# Exploring a nanobody interface with a DUF721 protein

The target is a DUF721 domain-containing protein from Sunxiuqinia.

Target sequence: MRRSNTQKLSDILKDYIEENRLGKKLTEVDLIASWEKVVGPMIAKYTESLRINNGTLFVKSSSPALRSELVMMKEQLKARLNEQAGEDIIKEIIFR

Starting nanobody, numbered sequentially along the chain: EVQLVESGGGLVQAGGSLRLSCVASGIKSNNKIRAWYRQPPGNERDWVATIFKTLTEYADSVKGRFTVSRDNAKNTLYLQMNSLEPEDTATYYCWDFFYDIWGQGTLVTVSS

Computed backbone of the complex, before any changes:
């Protein structure tokens, strides 16, 4: 498969994120994929909702026990998620 | 330091069974989120199973054939693999969620 444009795929994706051209739908898909890669499929299965707004990631878990584990490592999760994204887009995580 | 060491891999015929072990040192295994992943030759690492307290979850491809368990006294995570198929051939790794660390892996080869 060859790219049809002069830009790398990562550059095109960053442009969309920064300009919000594709809207929340694309951002949510990328966020869900990054979340599962970082936390693994079990935690992802027990994640009821995952939203990002203005650098704040809102996470709702259906398991209080798993939620407690995530709260204890909030800063590590932020670092891992930003590393996966390739830029520092998550500034805060709120668990509910 | 904090280490995970897998063992128990080997050559087994299709339909056979193996039990893998993952011994943790420098951390206690009780109540920790631990997982098994596997990497088939030439492929990406795939999730196999996860355990947290009494909760267990399995990839669809291994459900009913594999069982993850742990022995907290021995600080050891187990993967019991039954009804093995050639497609189960892979290097199996254990993973600790909190520390984001992996073991060195143990090779399982299933011959037809």
């Amino acid at each position: 498969m060859r790219r049809s444009n002069t830009q790398k795929l990562s550059d095109i994706l960053k442009d969309y994120i920064e300009e919000n051209r594709l809207g929340k739908k694309l951002t949510e898909v990328d966020l869900i994929a990054s979340w599962e890669k970082v936390v693994g499929p079990m935690i992802a299965k027990y994640t009821e909702s995952l939203r990002i707004n203005n650098g704040t990631l809102f996470v709702k878990s259906s398991s209080p026990a798993l939620r407690s584990e995530l709260v204890m490592m909030k800063e590590q999760l932020k670092a891992r998620l930003n590393e996966q994204a390739g830029e520092d887009i998550i500034k805060e995580i709120i668990f509910r | 330091e904090v280490q995970l060491v897998e063992s128990g891999g080997g050559l087994v015929q299709a339909g056979g069974s193996l039990r893998l072990s993952c011994v943790a040192s420098g951390i206690k295994s009780n109540n920790k989120i631990r997982a098994w992943y596997r990497q088939p030759p030439g492929n990406e690492r795939d999730w196999v199973a996860t355990i947290f307290k009494t909760l267990t979850e399995y990839a669809d491809s291994v459900k009913g054939r594999f069982t993850v368990s742990r022995d907290n006294a021995k600080n050891t995570l187990y993967l019991q693999m039954n009804s093995l198929e050639p497609e189960d051939t892979a290097t199996y790794y254990c993973w600790d969620f909190f520390y984001d660390i992996w073991g060195q892996g143990t090779l399982v080869t299933v011959s037809s």

All structures here are computed, and effects on binding are estimated from those models rather than measured.

## 1. K53R and E57L

Problem: How does the starting nanobody respond to two swaps in CDR2, K53R and E57L?

Solution: Predicted binding is sharply reduced, and no reliable pose emerges. The binder's Glu57 originally forms a salt bridge with target Lys45 and a hydrogen bond with Tyr46, while its Lys53 only grazes target Ala65. Leucine can make neither polar bond, so E57L is the likelier cause, though the swaps are not separated.

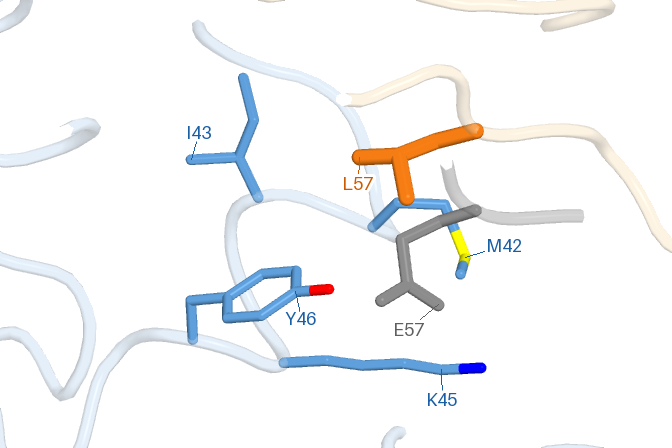
E57L is shown with the old side chain in gray, the new one in orange, and target Met42, Ile43, Lys45 and Tyr46 in blue. Throughout, dashed lines are the polar contacts of just the one model drawn; only those that persist from model to model count as bonds in the text.

## 2. I51T

Problem: What does I51T, a smaller and more polar side chain in CDR2, do?

Solution: It is predicted to be harmless, with no gain. Ile51 only brushes target Met42, and threonine makes no lasting contact, so little seems to be at stake. The starting design remains the baseline, the best so far, on which each variant is built.

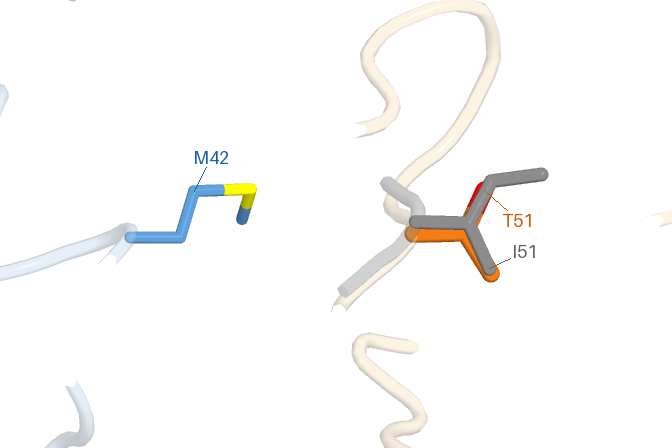
I51T is shown beside target Met42.

## 3. F52L and F97W

Problem: What happens when F52L in CDR2 is paired with F97W in CDR3?

Solution: The calculation strongly disfavors the pair. Leu52 trades target Ala65 for Met42, while Trp97 loses phenylalanine's contacts with target Ile43 and Leu70. The binder's neighboring Phe98 also lets go of target Met73 and Arg80. The larger ring may disturb how CDR3 sits, but either swap could contribute.

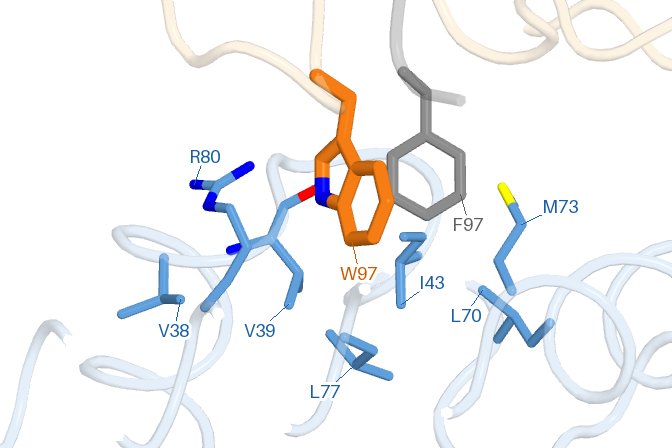
F97W is shown with target Val38, Val39, Ile43, Leu70, Met73, Leu77 and Arg80.

## 4. L55E

Problem: How does L55E, which adds a negative charge to CDR2, fare?

Solution: It is predicted to destabilize the complex. Leu55 rests against target Met42, whereas glutamate only skims Met42 and Tyr46. A charged group is probably a poor replacement for leucine beside the greasy methionine side chain.

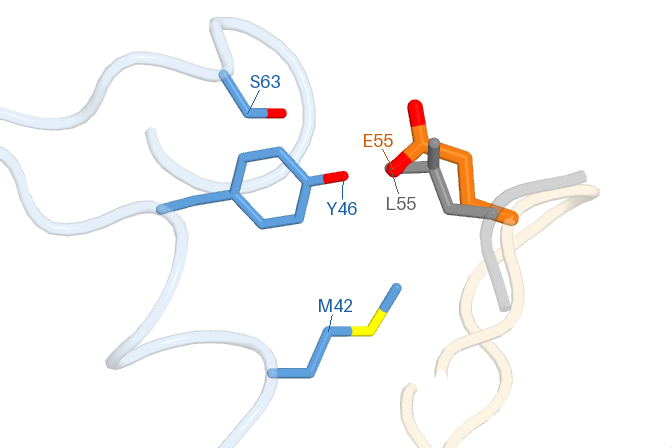
L55E appears near target Met42, Tyr46 and Ser63.

## 5. W95V

Problem: What follows from shrinking a CDR3 side chain with W95V?

Solution: The swap is predicted to be very harmful. Trp95 touches target Val38, Val39 and Gly40 only lightly, and valine has no steady contact. The effects spread, however: binder Phe97 loses target Leu70 and Leu77, and binder Asp100 loses Arg80. This suggests that the tryptophan supports the loop, a job that its own contacts understate.

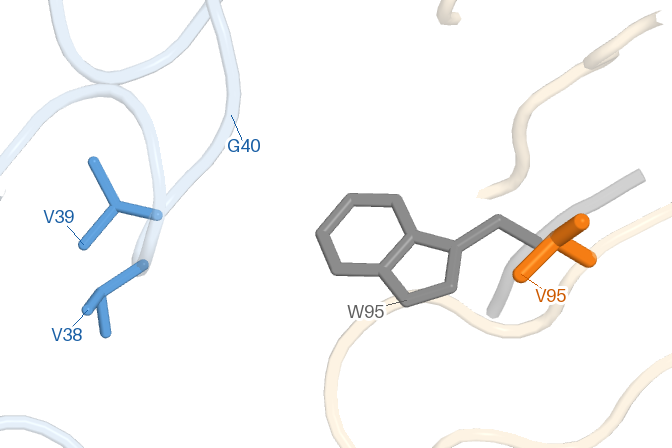
W95V is drawn with target Val38, Val39 and Gly40.

## 6. F97W

Problem: What does F97W do on its own?

Solution: Predicted binding is greatly reduced. Phe97 sits in a hydrophobic patch formed by target Val39, Ile43, Leu70, Met73 and Leu77. Tryptophan keeps most of these partners, exchanges Leu77 for Glu69 and adds a hydrogen bond to the Val39 backbone. These contacts do not explain so large a penalty, although the bulkier ring may fit awkwardly.

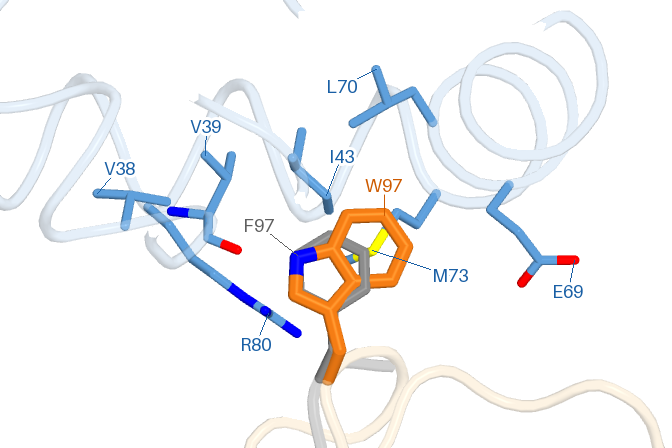
F97W is shown among target Val38, Val39, Ile43, Glu69, Leu70, Met73 and Arg80.

## 7. F97I

Problem: How does the same position take F97I, which replaces the ring with a branched chain?

Solution: Predicted binding is essentially unchanged, and the baseline stays. Isoleucine keeps target Val39 and Met73 and the backbone hydrogen bond to Arg80, but gives up Ile43, Leu70 and Leu77. The binder's Trp95 now settles against Val39, perhaps making up some of the difference.

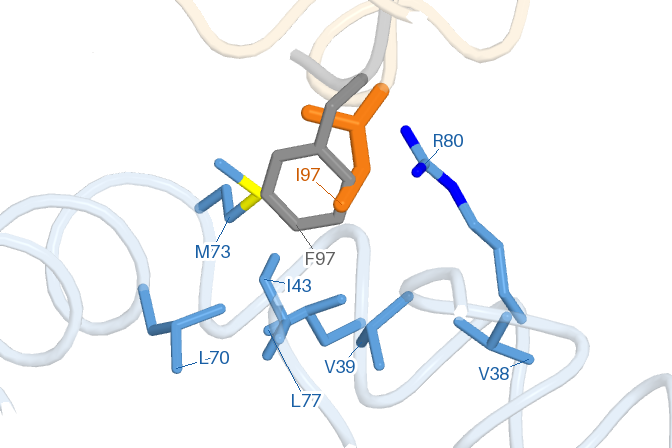
F97I is shown with target Val38, Val39, Ile43, Leu70, Met73, Leu77 and Arg80.

## 8. I33L

Problem: What is the effect of I33L, which moves a side-chain branch in CDR1?

Solution: The calculation favors it, and this variant becomes the baseline. Ile33 contacts target Ile43, Leu66 and Glu69, while leucine keeps only Ile43. Elsewhere, binder Lys53 gains packing against target Ala65, and binder Glu57 loses its packing against Tyr46. The contacts offer no clear explanation, though the new shape may let nearby loops settle differently.

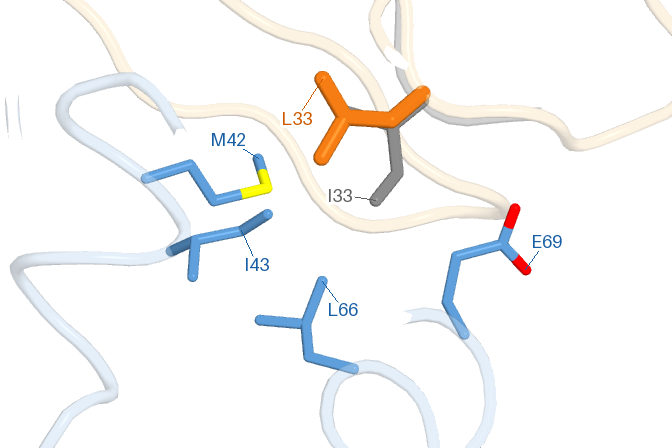
I33L appears beside target Met42, Ile43, Leu66 and Glu69.

## 9. K32G and F98R

Problem: What comes of combining K32G in CDR1 with F98R in CDR3?

Solution: The pair is predicted to stabilize the complex, and both swaps join I33L in the baseline. Glycine gives up Lys32's salt bridge with target Glu69. Arg98 lies against target Met73 as phenylalanine did, plausibly using its long aliphatic stem. Glycine's flexibility or the relocated positive charge could help, but neither swap can be credited alone.

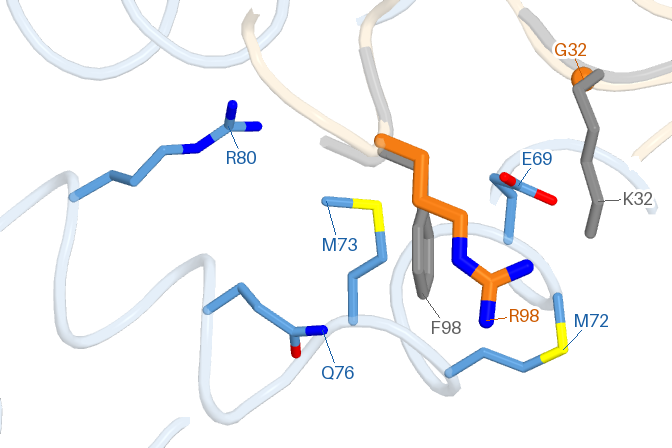
F98R and K32G are shown with target Glu69, Met72, Met73, Gln76 and Arg80.

## 10. E57W

Problem: How does E57W, an aromatic ring in place of an acid, affect CDR2?

Solution: It is predicted to destabilize the complex severely. Tryptophan still touches target Met42 and hydrogen-bonds to Tyr46, but the packing and salt bridge with Lys45 disappear. The binder's Leu55 also loses Met42 and Tyr46. Both the missing charge and the added bulk probably matter.

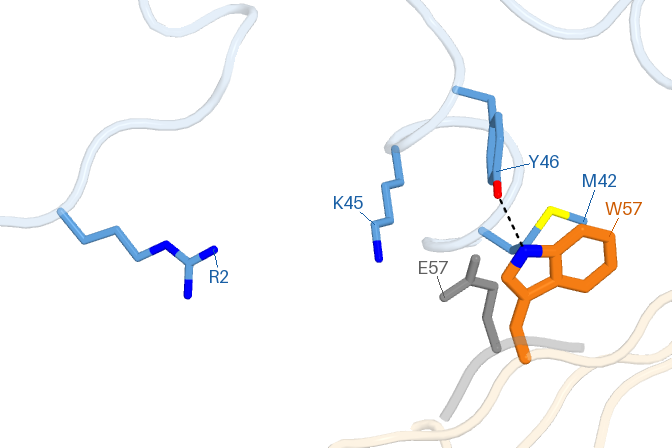
E57W is drawn with target Arg2, Met42, Lys45 and Tyr46.

## 11. L33V, Y99S and D100N

Problem: What do L33V in CDR1 and Y99S and D100N in CDR3 do together?

Solution: Predicted binding is improved, and all three enter the baseline. Val33 retains the contact with target Ile43. Ser99 grazes target Arg80, where tyrosine had no steady partner, and Asn100 stays against Arg80 without aspartate's salt bridge. The source of the gain is unclear from these contacts, but that bridge appears dispensable in this combination.

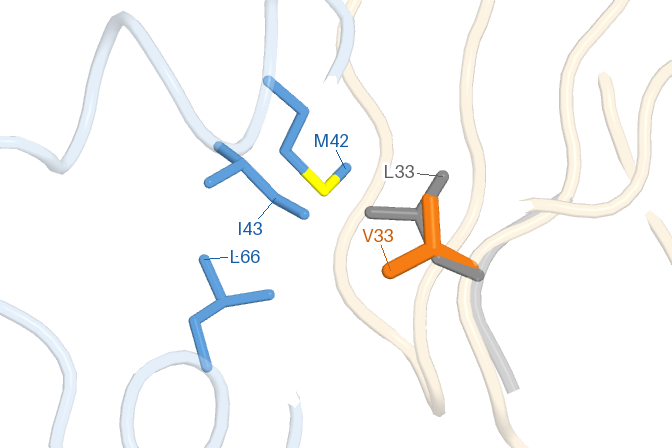
L33V is shown near target Met42, Ile43 and Leu66.

## 12. I51L

Problem: How does the conservative CDR2 swap I51L compare with the baseline?

Solution: The calculation has no real preference, so Ile51 stays. Both side chains make only glancing contact with target Met42, consistent with a peripheral position. The binder's Arg98 loses its packing against target Met72 at no evident cost.

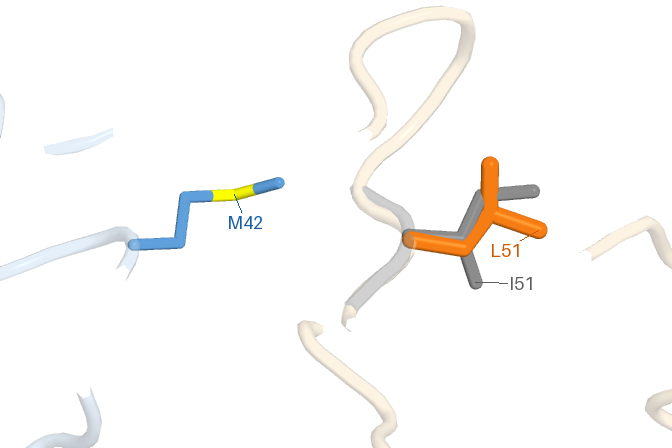
I51L appears next to target Met42.

## 13. F97L and N100E

Problem: What happens when CDR3 receives both F97L and N100E?

Solution: The combination is predicted to be harmful. Leu97 keeps only Met73 from the target's hydrophobic patch, and its backbone hydrogen bond moves from Arg80 to Gln76. Glu100 gains a hydrogen bond to Gln76 and a salt bridge with Arg80, while binder Arg98 loses its backbone bond to Arg80. The new polar contacts seem not to repay what is lost.

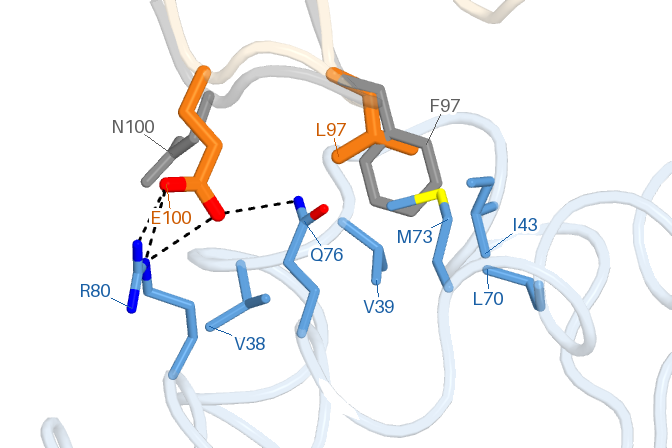
F97L and N100E are shown with target Val38, Val39, Ile43, Leu70, Met73, Gln76 and Arg80.

## 14. I51T, F52L and S99R

Problem: How does a variant with I51T and F52L in CDR2 and S99R in CDR3 fare?

Solution: Predicted binding is reduced. Leu52 keeps target Ala65, Leu66 and Glu69 but lacks phenylalanine's reach to Met42. Binder positions 51 and 99 remain marginal, although Arg99 puts a positive charge near target Arg80. Since I51T was neutral in an earlier baseline, the lost ring and added charge are the likelier causes.

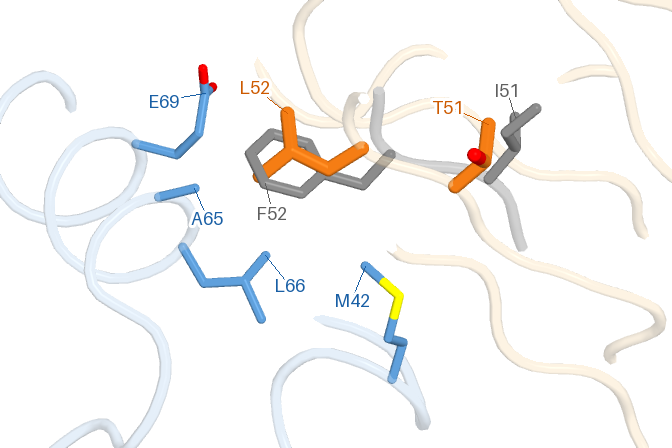
F52L and I51T are drawn with target Met42, Ala65, Leu66 and Glu69.

## 15. K28T and E57L

Problem: What results from pairing K28T in CDR1 with E57L in CDR2?

Solution: The variant is heavily disfavored by the calculation, which cannot place it on the target with confidence. Lys28 has no stable target contact to lose, whereas Glu57 bonds to target Lys45 and Tyr46. Together with variants 1 and 10, this points to the loss of glutamate.

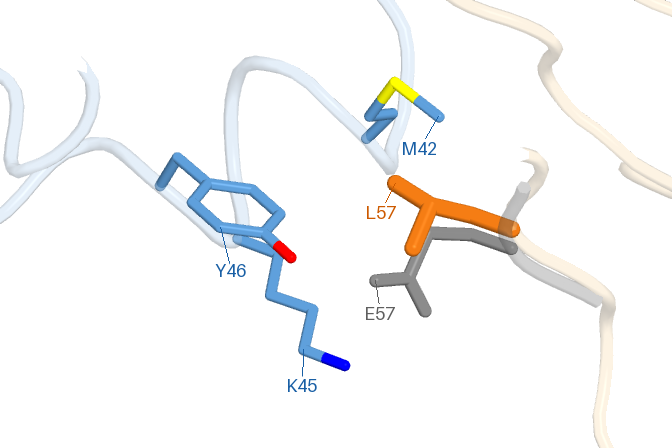
E57L is shown with target Met42, Lys45 and Tyr46, with the variant laid onto the earlier design's pose.

## 16. T50Y, K53M and F97I

Problem: What do T50Y and K53M in CDR2 do alongside F97I in CDR3?

Solution: Together they are predicted to be very harmful, leaving no trustworthy pose. In the baseline, Thr50 sits against target Met42, Lys53 brushes target Ala65, and Phe97 covers the hydrophobic patch. F97I alone was tolerated earlier, so crowding by the much larger Tyr50 is a reasonable but untested explanation.

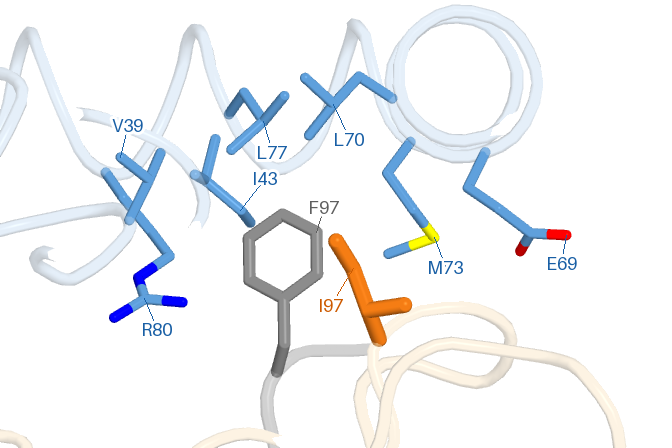
F97I appears with target Val39, Ile43, Glu69, Leu70, Met73, Leu77 and Arg80.

## 17. S99G

Problem: What is the effect of removing a CDR3 side chain with S99G?

Solution: Predicted binding stays about the same, and the baseline keeps serine. Either residue only skims target Arg80, so the serine hydroxyl probably contributes little.

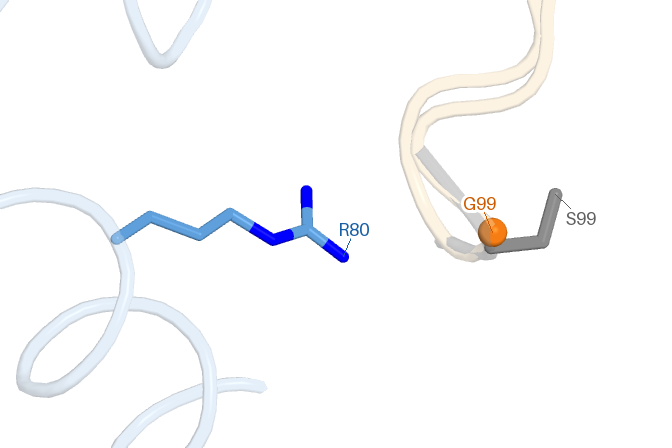
S99G is shown beside target Arg80.

## 18. L55P and F97Y

Problem: How does the complex respond to L55P in CDR2 with F97Y in CDR3?

Solution: Predicted binding falls steeply. Proline loses leucine's packing against target Met42 and Tyr46, retaining just a faint touch on Met42. Tyr97 loses target Leu70 and Leu77 and meets Glu69 instead. Proline may strain its loop, and the tyrosine hydroxyl may suit the greasy patch poorly, but their shares cannot be separated.

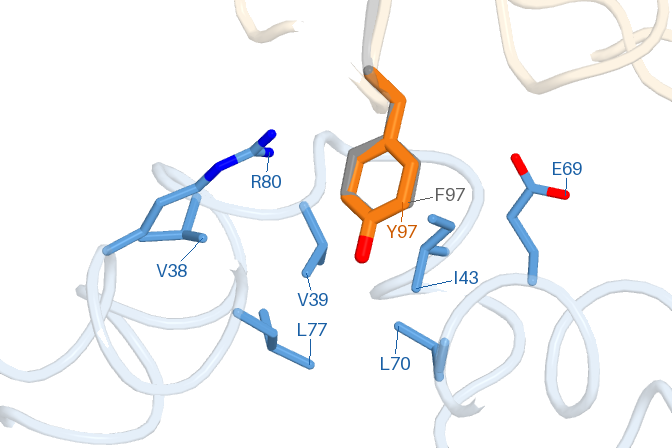
F97Y is drawn with target Val38, Val39, Ile43, Glu69, Leu70, Leu77 and Arg80.

## The final design

The best design is variant 11, which differs from the start by K32G, I33V, F98R, Y99S and D100N. Its predicted binding is much improved over the starting nanobody, and its interface is modelled with confidence.

Final sequence: EVQLVESGGGLVQAGGSLRLSCVASGIKSNNGVRAWYRQPPGNERDWVATIFKTLTEYADSVKGRFTVSRDNAKNTLYLQMNSLEPEDTATYYCWDFRSNIWGQGTLVTVSS

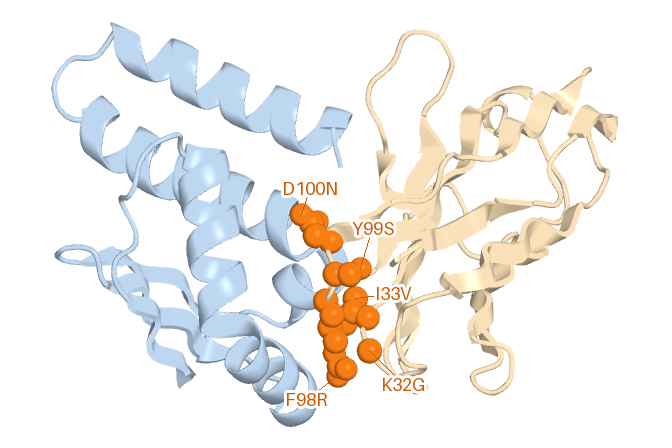
The whole final complex is shown with the target in pale blue, the binder in pale orange and the side chains that differ from the start as orange spheres.

## What this target wants from a binder

The predictions favor hydrophobic cover for the target's helical patch of Val39, Ile43, Leu70, Met73 and Leu77. Binder Phe97 provides it, apparently supported by the large ring of Trp95. Isoleucine is tolerated at 97 in the starting design, while tryptophan is disfavored, as are the combinations containing leucine or tyrosine there.

Around target Met42, the favored CDR2 offers a small Thr50, an aromatic Phe52 and a nonpolar Leu55. Its Glu57 pairs with target Lys45 and hydrogen-bonds to Tyr46, and every variant replacing that acid is strongly disfavored.

The models also favor an aliphatic residue at binder position 33, against target Ile43, and Gly32 together with Arg98. In the final complex, that arginine lies along target Met72 and Met73 and forms a salt bridge with Glu69. Target Arg80 is held by the backbone of binder residues 97 and 98 and by packing from Asn100. Binder positions 51 and 99 tolerate modest changes.

The calculations argue against removing the charge at binder position 57, adding a negative one at 55, shrinking Trp95 or enlarging Phe97.